Side-chain preferences of an antibody Fv against a bacterial DUF721 domain-containing protein

A helix-borne tryptophan, its broad indole ring resting against an antibody isoleucine, is the most distinctive residue of this site on a DUF721 domain-containing protein from unclassified bacteria. The surrounding surface is mostly helical and mixes nonpolar side chains with histidines, lysines and glutamates.

Target sequence: MDKLSDFLNSSLNNKGLSGATGGAVVCFWADEWGKGRFKPISYFRGVLKVSVDSASAAQELQMESHKLIKHLNLIAAQNNGPKVREIRIVNIE

Starting Fv: VH: EVKLLESGPGLVQPSQTLSLTCTVSGFSLTSYIVSWVRQPPGKGLEWIAAIYIAGPTEYNSALKSRLSINRDTSKSQVFLKMNSLQTEDTAIYFCTRDGLPDSFDYWGPGTMVTVSS VL: DIQMTQSPPSLSASLGDKVTITCQASQDINAYLAWYQQKPGKAPRQLIRYASQLELGTPSRFSGSGSGRDFSFSISNVASEDIASYYCLQSKWSDTFGAGTKLEIK

Predicted complex (target, then binder):
Amino acid sequence: MDKLSDFLNSSLNNKGLSGATGGAVVCFWADEWGKGRFKPISYFRGVLKVSVDSASAAQELQMESHKLIKHLNLIAAQNNGPKVREIRIVNIE
Amino acid sequence: EVKLLESGPGLVQPSQTLSLTCTVSGFSLTSYIVSWVRQPPGKGLEWIAAIYIAGPTEYNSALKSRLSINRDTSKSQVFLKMNSLQTEDTAIYFCTRDGLPDSFDYWGPGTMVTVSS
Amino acid sequence: DIQMTQSPPSLSASLGDKVTITCQASQDINAYLAWYQQKPGKAPRQLIRYASQLELGTPSRFSGSGSGRDFSFSISNVASEDIASYYCLQSKWSDTFGAGTKLEIK
């Protein structure tokens, strides 16, 4: 049994518990997308904050961010989860 | 070392269901989006479907009612089904990897599908 | 739904010419546009991503520009190996190709 899949389904289907749990779901799938190229920090009211460790990593994320947002929102639509409207880079070297 | 290879029936009749398989190697299906793109003979490219790294799917809106894309990540395979085939569905069907914005960076050689009575 | 209007549909050039192909999007797509080359009988090859960034291995005589809705692709010093069809692809919304431009050498 996939513990994370069970957690995500339970959390998204439990109306009224979507706040902090919904943010963790967004950060998890953003992290799976990134594969170490950036680090999700937090989610709040449609904004996913991430950090990167270089200007080139920031540029690459910016070029792909629309597909990441689309991906996160496809997941949200399937699971009644929180939507993402913006990815914000909060730490660049 | 990144490869994609399409396989399919070649010739099918109108109203039948097309089943195509894309077998990939050199990357994981959980790390890259895979799309299907088709090209009718002598005509342009048409994107038709994608499957994202977490499993969600996206379809060309004009074809969505007839399409299904699925995968088996343990076998490194992506599947495309298209119902209610018509002659205008005759095309070369490509699978391709989308790892970056605006980037179909690796393509299979394509498989020809002919829909004819 | 987004439409991509690519012009011209075909183009004849002499060796050494500069040629320009355009794509216009029906909606703002920022810089989420790529250019592909397809030689007869082969799969397409990406030449340019993010409107203007050359892929590794793309000769410098290829260039792209634009943002928003209007985009251009140019080949300076056209060579015989440039005989191909060229396609734009927008990826801000559901992926959509332009209709293509067939380049021939006189």
């Amino acid at each position: 049994m996939d513990k994370l899949s069970d957690f995500l389904n339970s959390s998204l289907n439990n109306k009224g518990l979507s706040g902090a749990t919904g943010g963790a779901v967004v950060c998890f799938w953003a992290d799976e997308w990134g594969k170490g190229r950036f680090k999700p920090i937090s989610y709040f009211r449609g904004v996913l904050k991430v950090s990167v460790d270089s200007a080139s990593a920031a540029q690459e994320l910016q070029m792909e961010s629309h597909k990441l947002i689309k991906h996160l929102n496809l997941i949200a639509a399937q699971n009644n989860g929180p939507k993402v409207r913006e990815i914000r880079i909060v730490n660049i070297e | 070392e990144v490869k994609l290879l399409e396989s399919g029936p070649g010739l099918v009749q109108p109203s039948q269901t097309l089943s195509l398989t894309c077998t990939v190697s050199g990357f994981s299906l959980t790390s890259y989006i895979v799309s299907w793109v088709r090209q009718p003979p002598g005509k342009g490219l048409e994107w038709i479907a994608a499957i994202y790294i977490a499993g969600p799917t996206e379809y060309n809106s004009a074809l969505k009612s007839r399409l299904s894309i699925n995968r088996d990540t343990s076998k490194s395979q992506v599947f495309l089904k298209m119902n209610s085939l018509q002659t205008e569905d005759t095309a070369i069907y490509f699978c391709t990897r989308d790892g970056l914005p605006d980037s179909f960076d690796y393509w299979g050689p394509g498989t020809m599908v002919t829909v004819s009575s | 739904d987004i439409q991509m209007t690519q012009s011209p549909p075909s183009l004849s050039a002499s060796l050494g010419d500069k040629v320009t192909i355009t794509c216009q999007a029906s909606q703002d797509i920022n810089a989420y546009l790529a250019w592909y080359q397809q030689k007869p009988g082969k799969a397409p090859r990406q030449l340019i991503r993010y409107a203007s960034q050359l892929e590794l291995g793309t000769p410098s005589r290829f260039s792209g520009s634009g943002s928003g809705r209007d985009f251009s692709f140019s080949i300076s010093n056209v060579a015989s190996e440039d005989i191909a069809s060229y396609y734009c692809l927008q990826s801000k919304w559901s992926d959509t190709f332009g209709a293509g431009t067939k380049l021939e050498i006189k």

Numbering runs sequentially along each chain and follows no antibody scheme. Every verdict on binding comes from a prediction of the interface, so structures and outcomes alike are computed, not measured.

In the starting design, which serves as the first lead, the heavy chain covers target Trp29, Trp33, His71, Leu74 and Ile75. The light chain meets target Met63 and His66, and acidic binder residues pair with target Lys67 and Lys70.

Trial 1. Arginine in place of heavy-chain Pro56 is paired with aspartate in place of light-chain Ser94. The proline rests on target Leu74, Ile75 and Gln78, while the serine grazes target Lys70. The pair is predicted to be severely damaging. No reliable complex emerges, possibly because a long, charged arginine suits the largely nonpolar patch poorly.

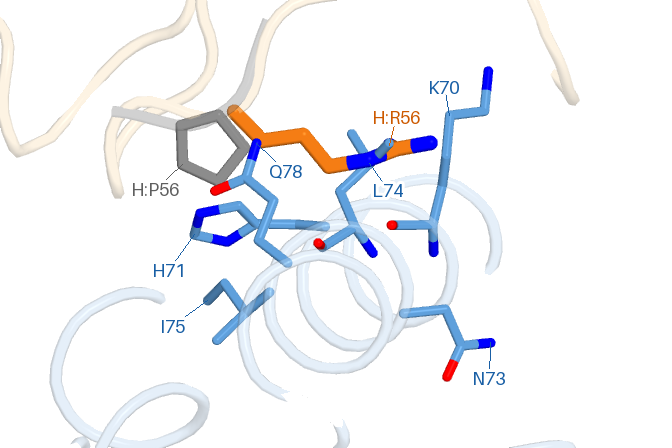
Arginine (orange) in place of heavy-chain Pro56 (gray), overlaid on the earlier pose, with target Leu74, Ile75 and Gln78 in blue. Here and below, any dashes link polar atoms that lie close in one sampled model; the text goes by what most predictions agree on, which may be fewer bonds.

Trial 2. The design takes glutamine in place of heavy-chain Ala54 and tryptophan in place of light-chain Tyr50. The alanine touches target Trp29 and Ile75 and hydrogen-bonds through its backbone to His71; the tyrosine lies against target Met63. The pair is predicted to be tolerated, without gain, and is not retained. Glutamine contacts target Trp29 and His71 but gives up Ile75, while tryptophan adds target Gln62, so gains and losses may cancel.

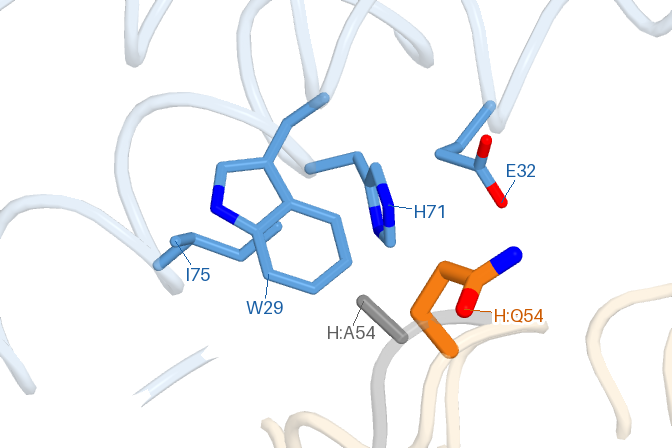
Glutamine in place of heavy-chain Ala54, with target Trp29, His71 and Ile75.

Trial 3. Phenylalanine in place of heavy-chain Leu100 accompanies asparagine in place of light-chain Tyr32. The leucine has no stable partner, whereas the tyrosine contacts target Gln62, Met63 and His66. The predicted effect is strongly positive, and this variant becomes the current lead. Phenylalanine settles among target Trp33, Arg37, Phe38, Leu61 and their neighbors, and asparagine hydrogen-bonds to target His66. The ring plausibly fills unused surface, although either substitution may contribute.

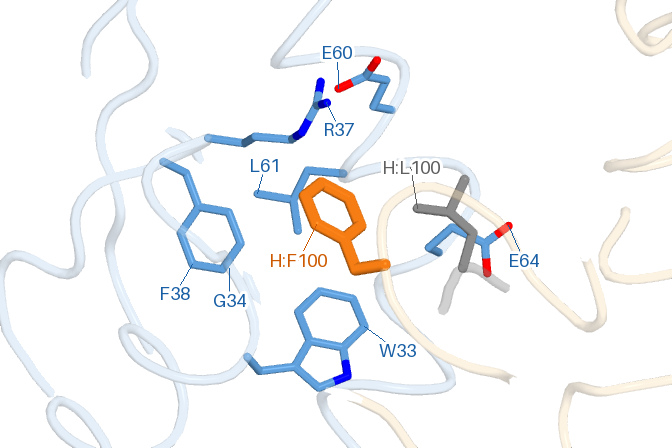
Phenylalanine in place of heavy-chain Leu100, the old binder overlaid on the new pose, with target Trp33, Arg37 and Phe38.

Trial 4. This trial puts serine in place of heavy-chain Gly99, which skims target Trp33 and Glu64, and methionine in place of light-chain Tyr50, which touches target Met63. The variant ranks far lower and cannot be placed reliably. The heavy-chain loop may need glycine's conformational freedom, or the target methionine may prefer an aromatic partner.

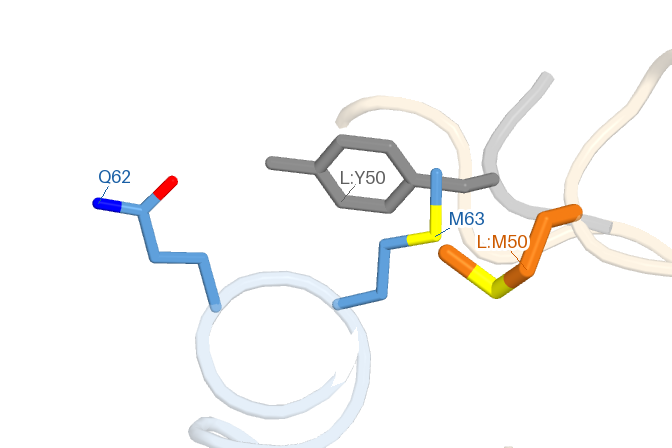
Methionine in place of light-chain Tyr50, with target Gln62 and Met63.

Trial 5. Leucine returns in place of heavy-chain Phe100, which occupies the patch around target Trp33, alongside glutamate in place of light-chain Asp95, the salt-bridge partner of target Lys67. The combination is computed to be unfavorable. Glutamate keeps the bridge, but leucine reaches only target Trp33, which suggests that losing the ring is the greater cost.

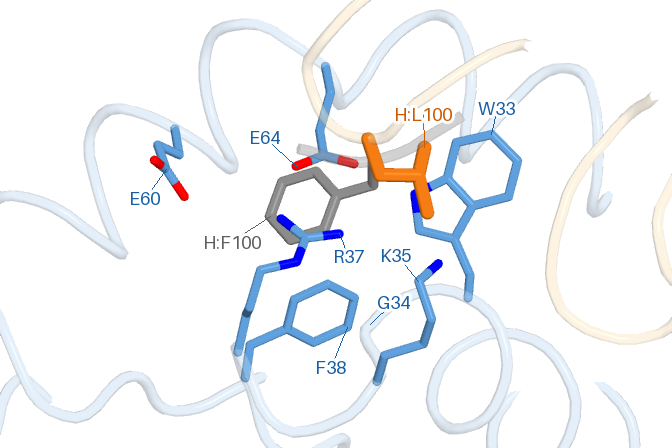
Leucine in place of heavy-chain Phe100, with target Trp33, Arg37 and Phe38.

Trial 6. Lysine in place of heavy-chain Ala54 comes with leucine in place of light-chain Tyr50. The alanine meets target Trp29, His71 and Ile75, and the tyrosine target Met63. Together they are predicted to impair binding greatly. No dependable pose results; a charge beside nonpolar residues and the loss of an aromatic face are both possible causes.

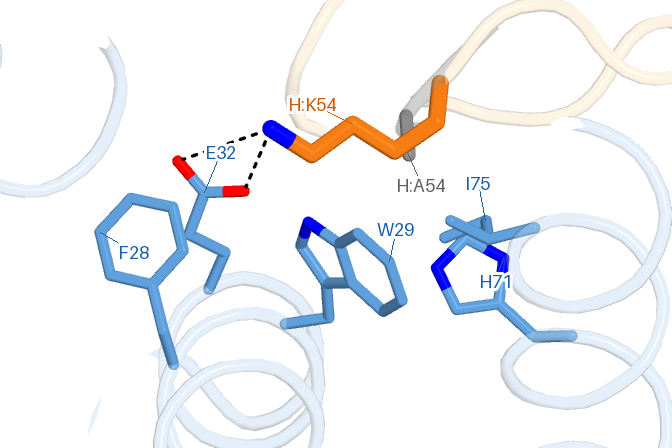
Lysine in place of heavy-chain Ala54, with target Trp29, His71 and Ile75.

Trial 7. The substitutions are aspartate in place of heavy-chain Tyr52, which lies across target Lys70, His71 and Leu74, and alanine in place of light-chain Ser91, which hydrogen-bonds to target His66. The predicted effect is strongly negative, and the binding geometry is uncertain. Aspartate presumably cannot reproduce the ring's packing, and alanine lacks the serine hydroxyl.

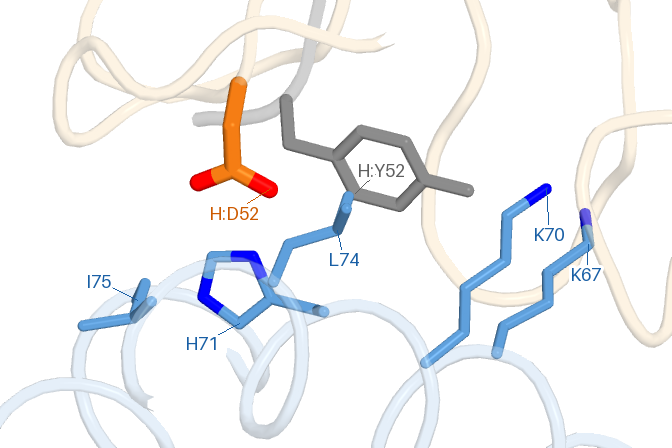
Aspartate in place of heavy-chain Tyr52, with target Lys70, His71 and Leu74.

Trial 8. The heavy chain receives tryptophan in place of Tyr32, which leans on target Lys35, and glycine in place of Ser103, which hydrogen-bonds to target Glu64. This design ranks far below the current lead. Without a credible complex, crowding by the larger ring and loss of the serine's bond remain conjectures.

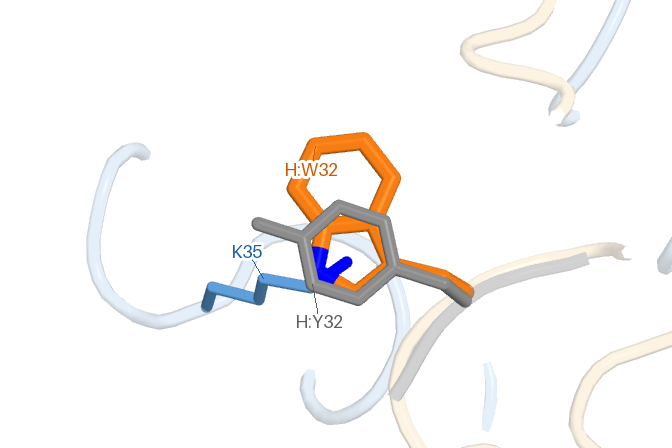
Tryptophan in place of heavy-chain Tyr32, overlaid on the earlier pose, with target Lys35.

Trial 9. Proline in place of heavy-chain Ile53 joins tryptophan in place of heavy-chain Phe104. The isoleucine contacts target Trp29, Glu32, Trp33 and His71, while the phenylalanine only brushes target Lys67. The pair is predicted to be advantageous and is carried forward. Proline retains target Trp33 and His71, tryptophan makes no lasting contact, and heavy-chain Ile33 regains target Trp33. These contacts do not readily explain the gain, which may reflect a stiffer loop or better internal packing.

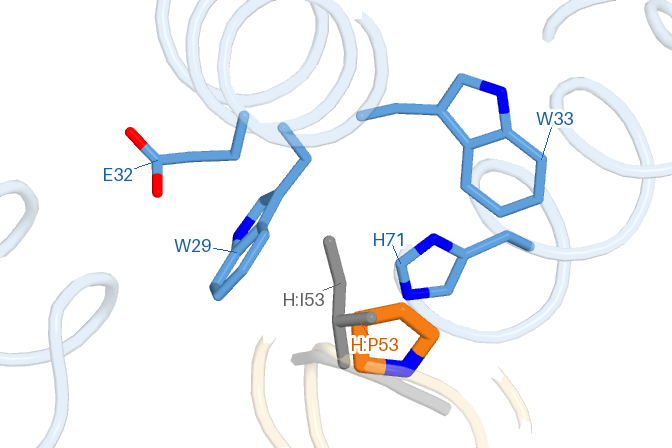
Proline in place of heavy-chain Ile53, with target Trp29, Trp33 and His71.

Trial 10. Glutamine in place of heavy-chain Tyr32 is tested with tryptophan in place of heavy-chain Pro101. The outgoing residues touch target Lys35 and Arg37, respectively. The computed effect is about neutral, and the current lead stands. Tryptophan spreads over target Trp33, Arg37 and Phe38, but contacts with target Lys35 disappear, perhaps offsetting the added packing.

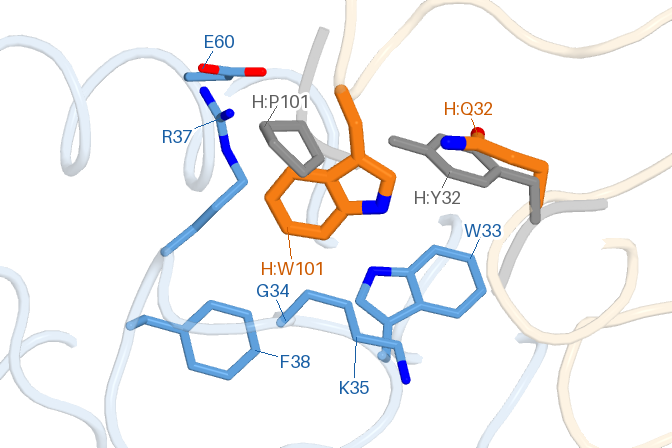
Tryptophan in place of heavy-chain Pro101 and glutamine in place of heavy-chain Tyr32, with target Trp33, Lys35 and Arg37.

Trial 11. The variant carries serine in place of heavy-chain Asp102, at the fringe of target Glu60, and glycine in place of light-chain Trp93, whose backbone bonds to target Lys70. It is predicted to improve binding and becomes the current lead. The serine backbone hydrogen-bonds to target Glu64, glycine preserves the bond to Lys70, and heavy-chain Asp98 no longer sits close to target Glu64. Reduced repulsion between acidic groups is a likely explanation.

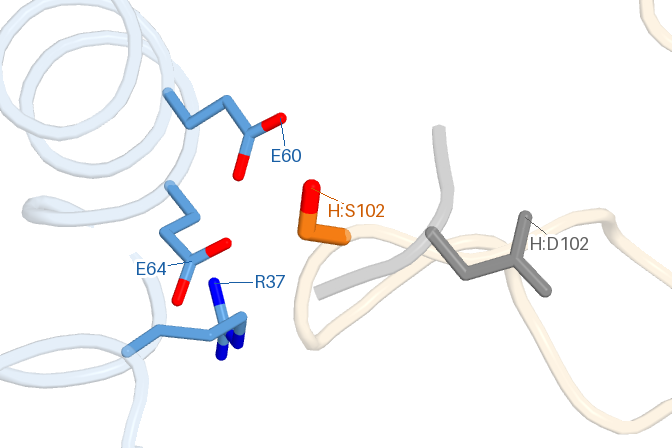
Serine in place of heavy-chain Asp102, with target Arg37, Glu60 and Glu64.

Trial 12. Alanine in place of heavy-chain Tyr52 is combined with arginine in place of heavy-chain Ser102. The tyrosine covers target Lys70, His71 and Leu74, and the serine backbone bonds to target Glu64. The result is computed to be highly unfavorable, with no trustworthy pose. Removing the ring may leave a gap, and arginine may be too bulky despite its complementary charge.

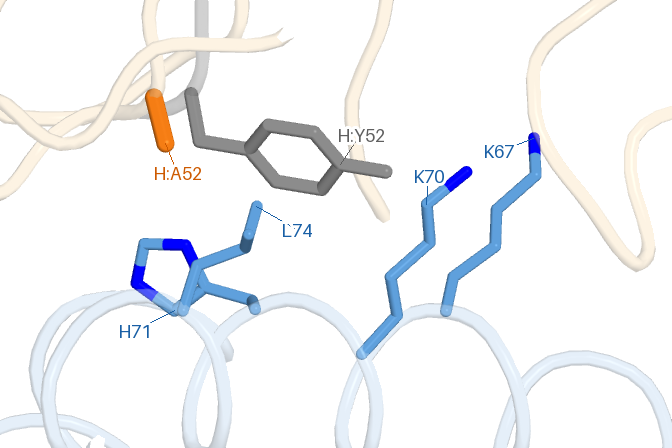
Alanine in place of heavy-chain Tyr52, with target Lys70, His71 and Leu74.

Trial 13. This trial introduces leucine in place of heavy-chain Pro101, which touches target Trp33, and alanine in place of light-chain Ser91, which bonds to target His66. The design ranks lower. Leucine reaches target Arg37, Phe38, Glu60, Leu61 and Glu64, while alanine makes a backbone bond to target Lys70 and none to His66. Losing that serine bond, or proline's rigidity, may outweigh the wider contact.

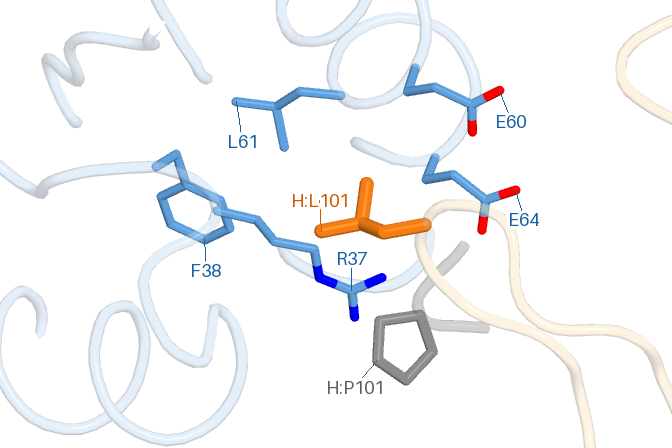
Leucine in place of heavy-chain Pro101, the old binder overlaid on the new pose, with target Arg37, Phe38 and Leu61.

Trial 14. The heavy chain takes arginine in place of Tyr52, which rests against target Lys70, His71 and Leu74, and proline in place of Ser102, the backbone partner of target Glu64. The pair is predicted to be very damaging, and no convincing arrangement is found. Arginine may be repelled by the nearby target lysines, while proline restricts the backbone and removes its amide hydrogen.

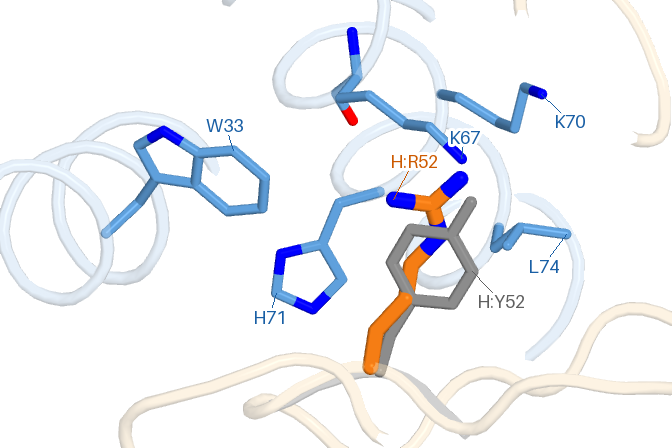
Arginine in place of heavy-chain Tyr52, overlaid on the earlier pose, with target Lys67, Lys70 and His71.

Trial 15. Aspartate in place of heavy-chain Ile33 accompanies asparagine in place of light-chain Ser91. The isoleucine abuts target Trp33, and the serine bonds to target His66. The predicted effect is large and negative. Asparagine still bonds to the histidine, whereas aspartate finds no stable partner, pointing tentatively to the cost of a charge at a nonpolar position.

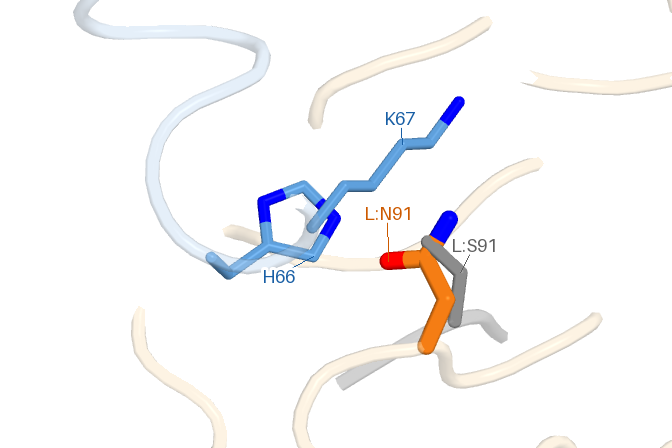
Asparagine in place of light-chain Ser91, with target His66 and Lys67.

Trial 16. Serine in place of heavy-chain Pro56 is paired with tryptophan in place of light-chain Tyr50. The proline contacts target His71, Leu74 and Ile75, and the tyrosine target Gln62 and Met63. The variant ranks much lower. Serine keeps target Leu74 and bonds to Gln78 but loses the other packing, and tryptophan touches only target Met63. Since this tryptophan is tolerated in trial 2, albeit in another background, the proline's removal is the likelier cause.

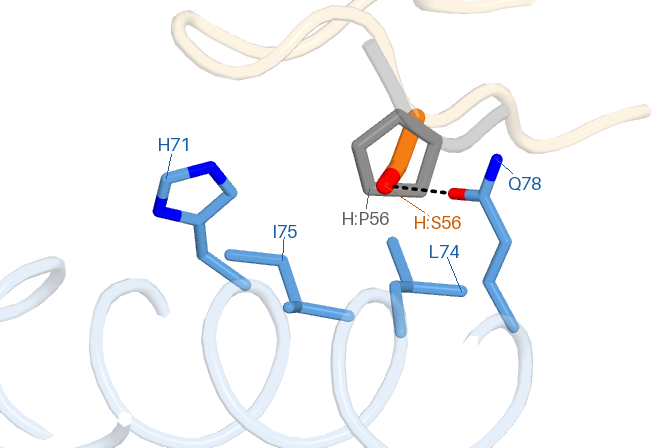
Serine in place of heavy-chain Pro56, with target His71, Leu74, Ile75 and Gln78.

Trial 17. The design has valine in place of heavy-chain Ala54, which nestles against target Trp29, His71 and Ile75, and glycine in place of light-chain Ser94, which scarcely reaches target Lys70. These substitutions are predicted to impair binding sharply. Valine keeps the same neighbors without the backbone bond to target His71, and the backbone bond to target Lys70 shifts from light-chain Gly93 to Gly94. Valine's branching may displace its loop, or consecutive glycines may be too flexible.

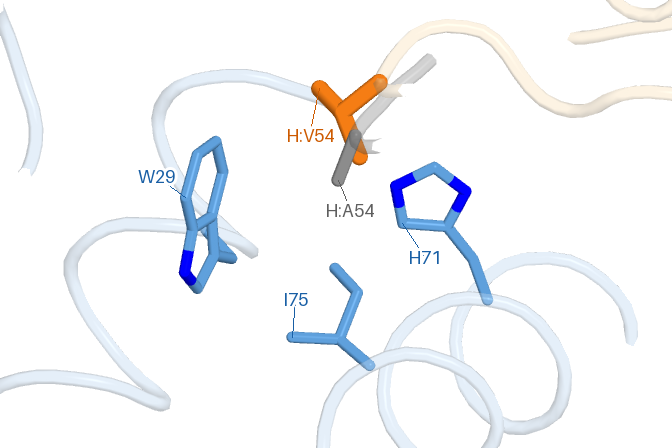
Valine in place of heavy-chain Ala54, with target Trp29, His71 and Ile75.

Trial 18. The light chain receives valine in place of Tyr50, which covers target Gln62 and Met63, and asparagine in place of Ser94, in marginal contact with target Lys70. The outcome is computed to be unfavorable. Valine retains only target Met63 and asparagine has no persistent contact, so the smaller surface of valine may be responsible.

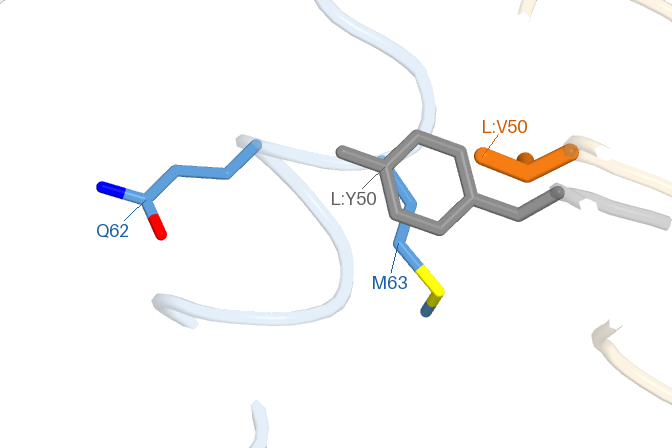
Valine in place of light-chain Tyr50, with target Gln62 and Met63.

The best design overall is that of trial 11, which has a confidently predicted interface and ranks far higher than the start. It carries heavy-chain Pro53, Phe100, Ser102 and Trp104, with light-chain Asn32 and Gly93.

Final Fv: VH: EVKLLESGPGLVQPSQTLSLTCTVSGFSLTSYIVSWVRQPPGKGLEWIAAIYPAGPTEYNSALKSRLSINRDTSKSQVFLKMNSLQTEDTAIYFCTRDGFPSSWDYWGPGTMVTVSS VL: DIQMTQSPPSLSASLGDKVTITCQASQDINANLAWYQQKPGKAPRQLIRYASQLELGTPSRFSGSGSGRDFSFSISNVASEDIASYYCLQSKGSDTFGAGTKLEIK

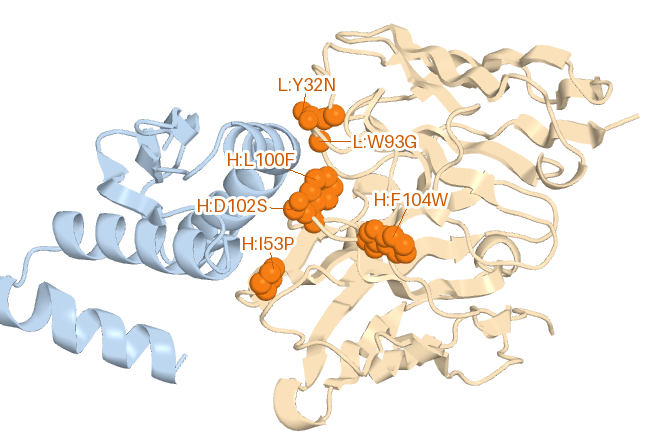
The final complex, with the target in pale blue, the binder in pale orange and side chains that differ from the start as orange spheres.

Because the substitutions come in pairs, preferences at single positions remain inferences. The predictions favor aromatic rings at heavy-chain position 100, which finally lies against target Trp33, Glu64, His66 and Lys67; at heavy-chain position 52, across target Lys70, His71 and Leu74; and at light-chain position 50, over target Gln62 and Met63. They also favor nonpolar heavy-chain Ile33 beside target Trp33, and compact heavy-chain Ala54 and Pro56 around target His71 and Ile75.

Among polar contacts, the predictions favor hydrogen-bonding side chains at light-chain positions 32 and 91 for target His66, and a small neutral residue at heavy-chain position 102 near the target glutamates. Acids are retained where they meet lysines: heavy-chain Glu58 with target Lys70, and light-chain Asp95 with target Lys67. The predictions weigh against charges at heavy-chain positions 33, 52, 54 and 56, against aliphatic replacements for the three aromatic anchors, and against assuming that wider contact alone makes a better design.